# Nanobody design against a DUF968 domain-containing protein

The surface covered by this nanobody (VHH) consists of helices and adjoining loops on a DUF968 domain-containing protein from Rhodobacterales. It mixes acidic side chains with aromatic and aliphatic ones.

Target: MDGNGMNARLGNLAGKPSLGLKQPKAKARPDYLDAVRQMPCIICEEWGLVQASRTEAHHVFHGRFSQRKTPDEMAVPLCLDHHEGNGPDKTKIAIHLAKTEWREVYGNDFDYTPRIQDRLRHLLEK

Starting binder: EVQLLESGGGEVQPGGSLRLSCAASGFTISRYIMSWYRQAPGKQREWVSTIFPDGSTQYAESVKGRFTISRDNAKNTLYLQMSSLRAEDTAVYYCAKKRPGPGGYLDEGSFYWGQGTLVTVKP

Folding the sequences together gives this model.
């Protein structure tokens, strides 16, 4: 289904006479995700909180990617407590449990992506 | 709307004490990084102290041991207790709330600011 039905080719631009350009599908970057998992949780780090659990790679929420994960290269490091809420510190806000509260306190998750990309620039400049 | 109202500034003799207050509205103070900054005439604004959501605190070296940051969550109010005041502590003191989004607690561009309260330590 690349291919198709939905496609890469885009019938989703139906009725437009203008030039329709299809976005290329982002390549998987497991090396980038591994690097993100080795970083401190960006919320713990910037808010000065003690990180009580391992870091996961969180695929940020972005409206352009409504039914699939954002590209691996947009991922940000979040500990279990800030990500899924399955860590030991229940005083932290988990984005998957309380998305609106998370954004109210910490801001948009995708706004952290550039900071991570700057730190991992060596992986992006290949 | 976020509002920060500082009070408690004034004139004081060297060695004296003052307590600054910052009444906050439009947000819950305990959920955010809250800081005090100060700006002496002709100088850049400098970081003084921070209290984190978990209650931990940090201080600039120049004020460590003399100033205490605290908050009263029931009153939604931030405090700076200043003691052993010196002439170099003369400045406008600003209450500051960390903006949602990226930026560390020492990055003054990451904060919303109050209007400030003037502290003058007389010679």
């Amino acid at each position: 289904m690349d291919g198709n039905g939905m496609n890469a080719r885009l019938g989703n631009l139906a009725g437009k006479p203008s030039l329709g350009l299809k976005q290329p599908k982002a390549k998987a970057r497991p090396d980038y995700l591994d690097a993100v998992r080795q970083m401190p949780c960006i919320i713990c780090e910037e808010w000065g909180l003690v990180q009580a659990s391992r870091t996961e790679a969180h695929h940020v929420f972005h409206g352009r990617f409504s039914q699939r994960k954002t590209p691996d290269e947009m991922a940000v490091p979040l500990c279990l407590d800030h990500h899924e809420g399955n860590g030991p510190d229940k005083t932290k806000i988990a984005i998957h449990l309380a998305k609106t509260e998370w954004r109210e306190v910490y801001g948009n998750d995708f706004d952290y992506t550039p900071r991570i990309q700057d730190r991992l620039r060596h992986l992006l400049e290949k | 709307e976020v509002q920060l109202l500082e009070s408690g500034g004034g004139e004081v003799q060297p060695g004296g004490s003052l307590r600054l207050s910052c009444a906050a509205s439009g947000f819950t103070i305990s959920r955010y990084i809250m800081s005090w900054y100060r700006q002496a005439p002709g100088k850049q604004r400098e970081w003084v102290s921070t209290i984190f959501p978990d209650g931990s605190t940090q201080y600039a070296e120049s004020v460590k041991g003399r100033f205490t940051i605290s908050r009263d969550n029931a009153k939604n109010t931030l405090y700076l207790q200043m003691s052993s005041l010196r002439a170099e502590d003369t400045a406008v003191y600003y209450c500051a709330k960390k903006r949602p989004g990226p930026g560390g607690y020492l990055d003054e561009g990451s904060f919303y600011w109050g209007q400030g309260t003037l502290v003058t330590v007389k010679p």

Numbering is sequential along each chain and follows no antibody scheme. All structures and binding outcomes here were predicted by computer, not measured.

Initially, the binder's CDR1 reached target W47, E101, E104 and V105, while CDR2 lay against W47 and G48. CDR3 met target E46, E104, Y106, D111, Y112 and R115. Each variant was made from, and compared with, the working design, meaning the best binder up to that point.

1. Modeling suggested that, upon Y32L in CDR1, the binder retained its affinity. Y32 had hydrogen-bonded to the backbone of target E104 and rested on V105, whereas leucine only grazed V105. The tyrosine's contacts therefore seemed dispensable, but with no gain the mutation was not kept.

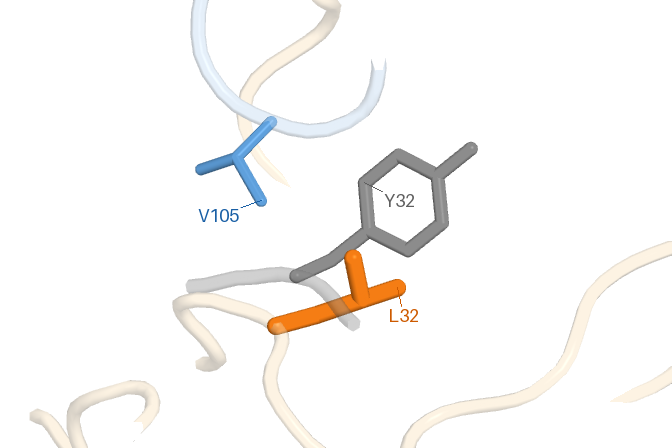
Y32L beside target V105, with the old binder overlaid on the new pose, the old side chain gray, the new one orange and the target blue. The close-ups each come from a single predicted structure, whose polar contacts are dashed; the discussion ignores those that don't recur across predictions.

2. The predicted effect of R31S+I33V in CDR1 was to reduce binding sharply. R31 had formed a salt bridge with target E101, and I33 had lain against target W47. The variant could not be placed reliably. Losing the charge or shortening the hydrophobic side chain could each have been responsible.

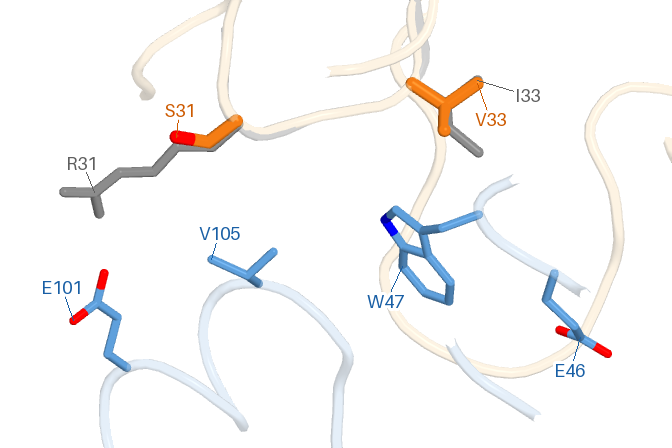
R31S+I33V overlaid on the earlier pose, with target E46, W47, E101 and V105.

3. For P53M+G103N, the computed binding verdict was much worse. P53 in CDR2 had only brushed target L49, while the backbone of G103 in CDR3 had hydrogen-bonded to target E46. No dependable pose emerged. Glycine allows backbone angles that most residues resist, so its loss was a plausible cause, though the mutations were not separated.

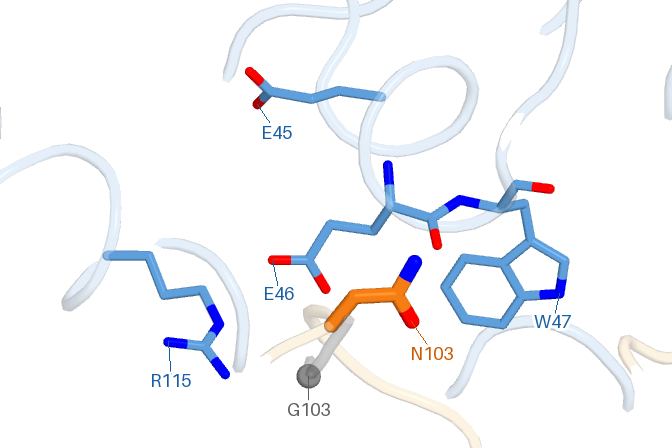
G103N overlaid on the earlier pose, with target E45, E46, W47 and R115.

4. With G103K alone, the modeled binder lost much of its affinity. Lysine might seem a natural partner for target E46, but the original hydrogen bond came from the binder's backbone, and the variant's placement was uncertain. The loop probably needed glycine's flexibility or small size more than a complementary charge.

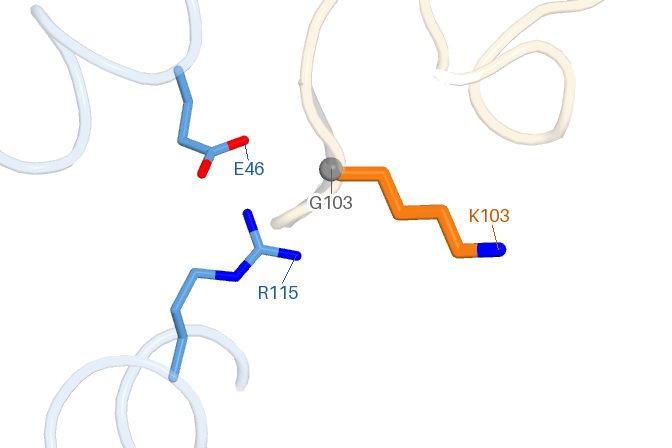
G103K with target E46 and R115.

5. P102Q in CDR3 was predicted to weaken binding greatly. The proline had nestled against target D111, Y112 and R115, and the glutamine variant had no trustworthy pose. A flexible, polar side chain may have sacrificed both the ring's compact fit and its restraint on the loop.

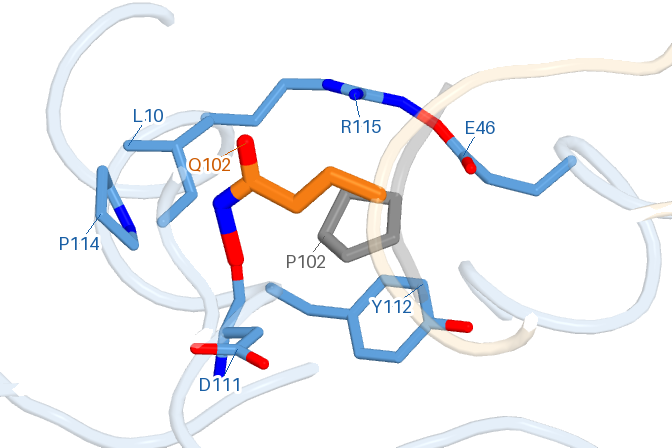
P102Q with target residues including E46, D111, Y112 and R115.

6. For I33R+P102I, predicted binding was far worse. The pair put a charge where CDR1 had made a hydrophobic contact with target W47, and a branched side chain where the CDR3 proline had met D111, Y112 and R115. The new contacts could not be established, and either mutation may have done the damage.

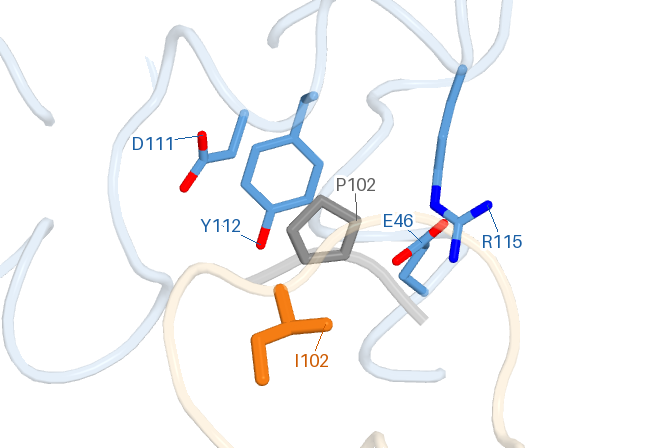
P102I overlaid on the earlier pose, with target E46, D111, Y112 and R115.

7. Modeling indicated that P53T in CDR2 left affinity about the same. Threonine, like proline, made only glancing contact with target L49, suggesting that little depended on this ring. The mutation was not adopted.

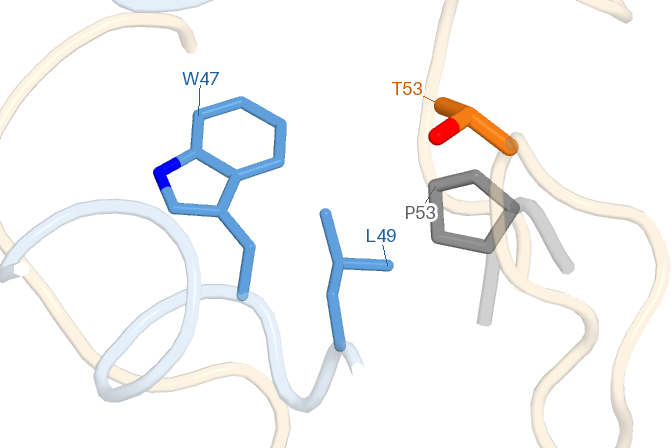
P53T with target W47 and L49.

8. What P100M in CDR3 did to predicted binding was reduce it. P100 had sat against target E104, and the methionine variant could not be positioned with confidence. Proline may have helped shape the loop so that the following residues met the target.

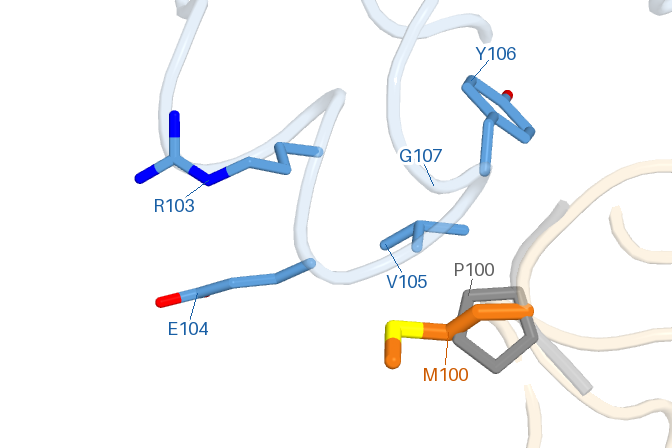
P100M with target R103 through G107.

9. The computed verdict on G101N in CDR3 was a large loss of binding. The glycine backbone had hydrogen-bonded to the backbone of target Y106 and also to Y112. No reliable pose was found with asparagine. Such a close main-chain approach probably left little room for a side chain.

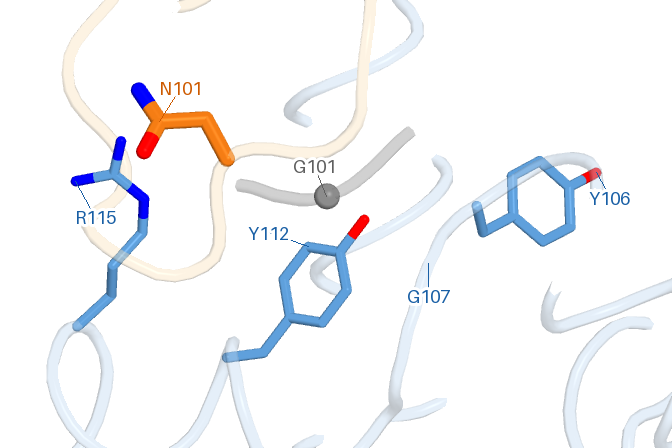
G101N overlaid on the earlier pose, with target Y106, G107, Y112 and R115.

10. Upon G109D, farther along CDR3, the binder kept roughly the same modeled affinity. Neither residue made lasting contact with the target, which may explain why this glycine could be replaced. The starting sequence remained the working design.

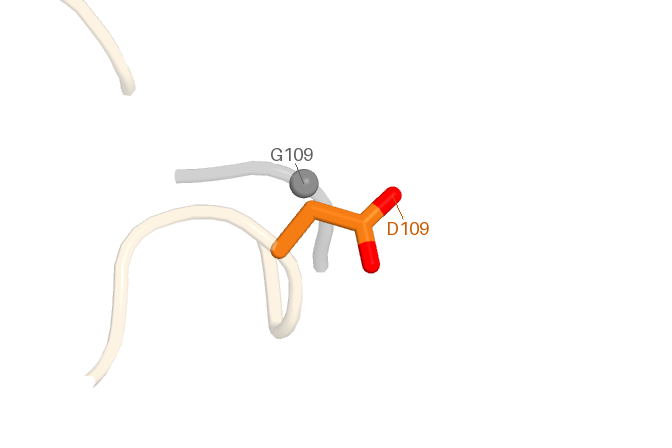
G109D, with no target residue near enough to draw.

11. The predicted effect of Y32N in CDR1 was to improve binding. Asparagine gave up the hydrogen bond to the target's E104 backbone and only skimmed V105. Elsewhere, binder R31 gained a hydrogen bond to the backbone of target T91 and contact with I93, while binder F52 lost contact with target W47. A small polar residue may have let CDR1 settle differently, since removing the tyrosine with leucine had not sufficed. Y32N entered the working design.

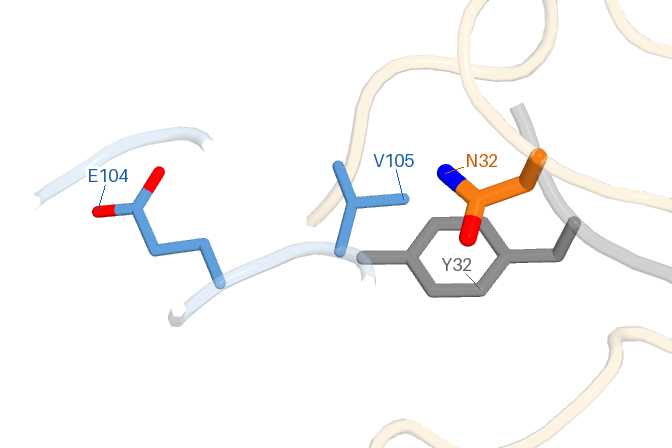
Y32N with target E104 and V105.

12. For G104R in CDR3, the computed binding verdict was an improvement. Glycine had lightly touched target E46, and arginine lightly touched both E45 and E46. No salt bridge was seen, but general attraction to these acidic residues could explain the gain. G104R was carried forward.

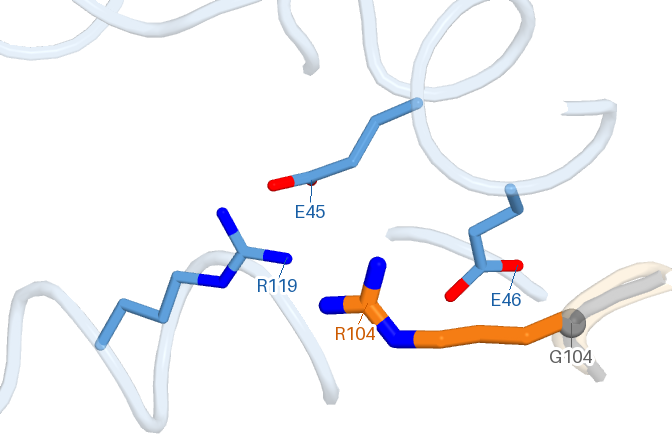
G104R with target E45, E46 and R119.

13. Modeling suggested that, upon R31L+Y105K, the binder lost a great deal of affinity. In CDR1, leucine lost arginine's salt bridge to target E101 and its contacts with T91 and I93, merely brushing E101 and V105. In CDR3, Y105 had formed a backbone-to-backbone hydrogen bond with target E46 and covered E46, W47 and G48, whereas lysine held no stable contact. Both losses may have mattered.

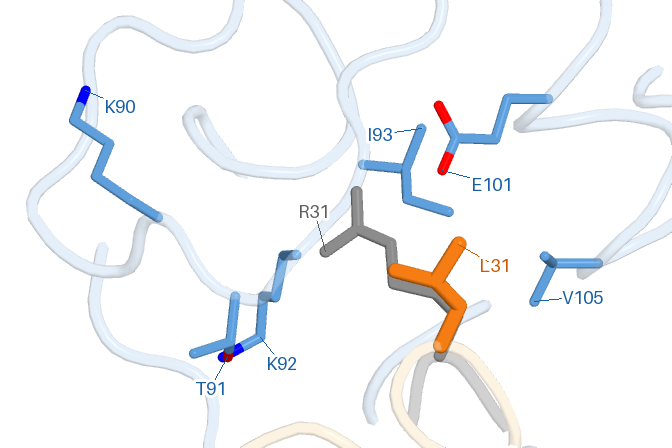
R31L with target K90 through I93, E101 and V105.

14. R31Q+P102Y was predicted to reduce binding severely. Glutamine removed the CDR1 charge that had paired with target E101, while tyrosine added bulk where CDR3 had fitted against D111, Y112 and R115. The resulting pose was uncertain, and neither mutation could be singled out.

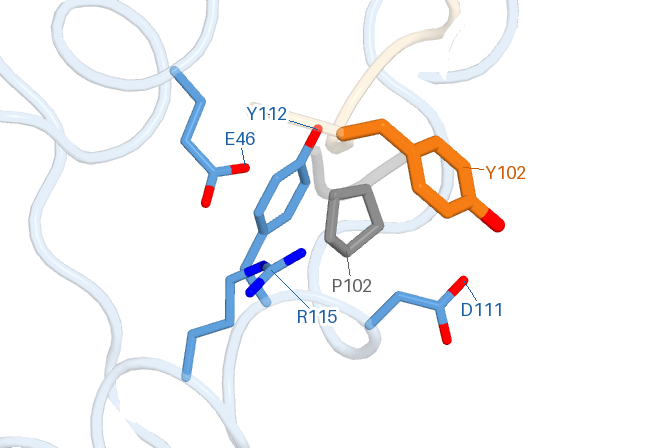
P102Y overlaid on the earlier pose, with target E46, D111, Y112 and R115.

15. For L106T+S110N in CDR3, predicted binding improved. Neither position engaged the target consistently before or after, so the contacts did not explain the gain. Both mutations joined the working design.

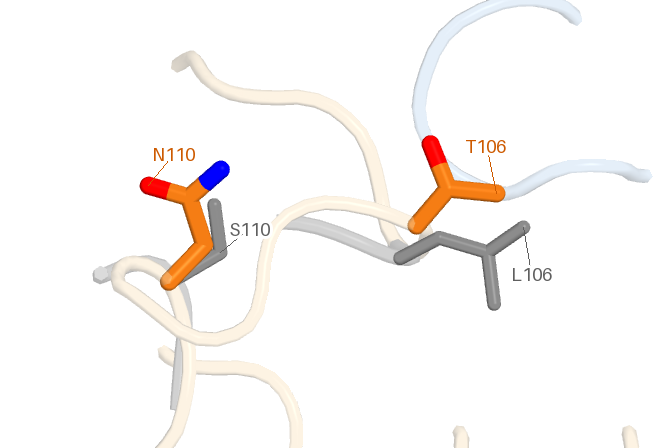
L106T+S110N, with no target residue near enough to draw.

16. With P102Y alone, the modeled binder lost affinity. Tyrosine kept proline's contacts with target Y112 and R115 but exchanged D111 for E46. The larger ring could apparently be accommodated, though probably without reproducing proline's fit or backbone restraint. Proline was retained.

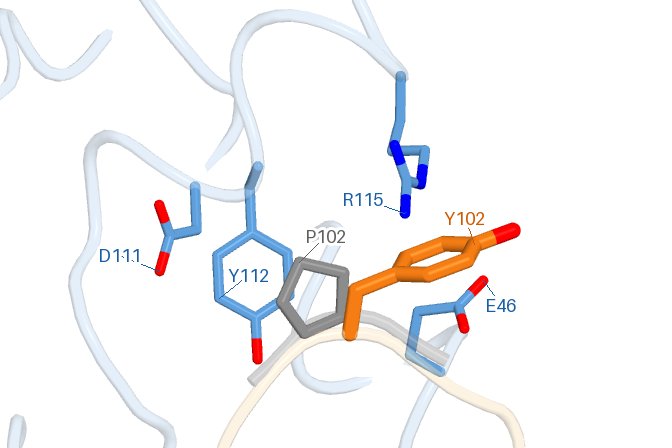
P102Y with target E46, D111, Y112 and R115.

The best design overall carried Y32N+G104R+L106T+S110N. It was predicted to bind far better than the starting nanobody, and its interface was modeled with confidence.

Final binder: EVQLLESGGGEVQPGGSLRLSCAASGFTISRNIMSWYRQAPGKQREWVSTIFPDGSTQYAESVKGRFTISRDNAKNTLYLQMSSLRAEDTAVYYCAKKRPGPGRYTDEGNFYWGQGTLVTVKP

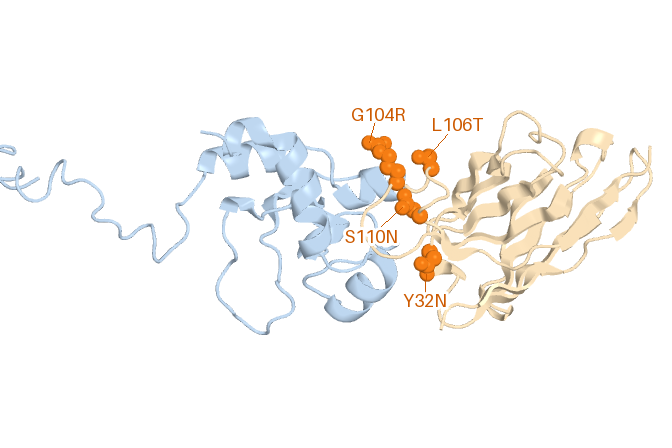
The final complex, with the target pale blue, the binder pale orange and side chains that differ from the start as orange spheres.

For this target, the predictions favor a CDR3 that keeps P100, G101, P102 and G103. The prolines supply compact contacts with target E104, V105, D111, Y112 and R115, while the glycines offer backbone hydrogen bonds to target Y106, Y112 and E46. Around that core, they favor a positive R31 facing target E101, a hydrophobic I33 against target W47 and an aromatic Y105 over target W47 and G48, although those binder positions were only changed in paired mutations. Binder F52, P53, D54 and K98 complete the interface at target G48, L49, T91 and W47, respectively.

At the margins, the predictions favor a small polar asparagine at binder position 32, arginine at 104 near target E45 and E46, and T106 together with N110. They argue against removing the R31 charge or putting larger side chains into binder positions 100 to 103, even where a new charge looks complementary to the target.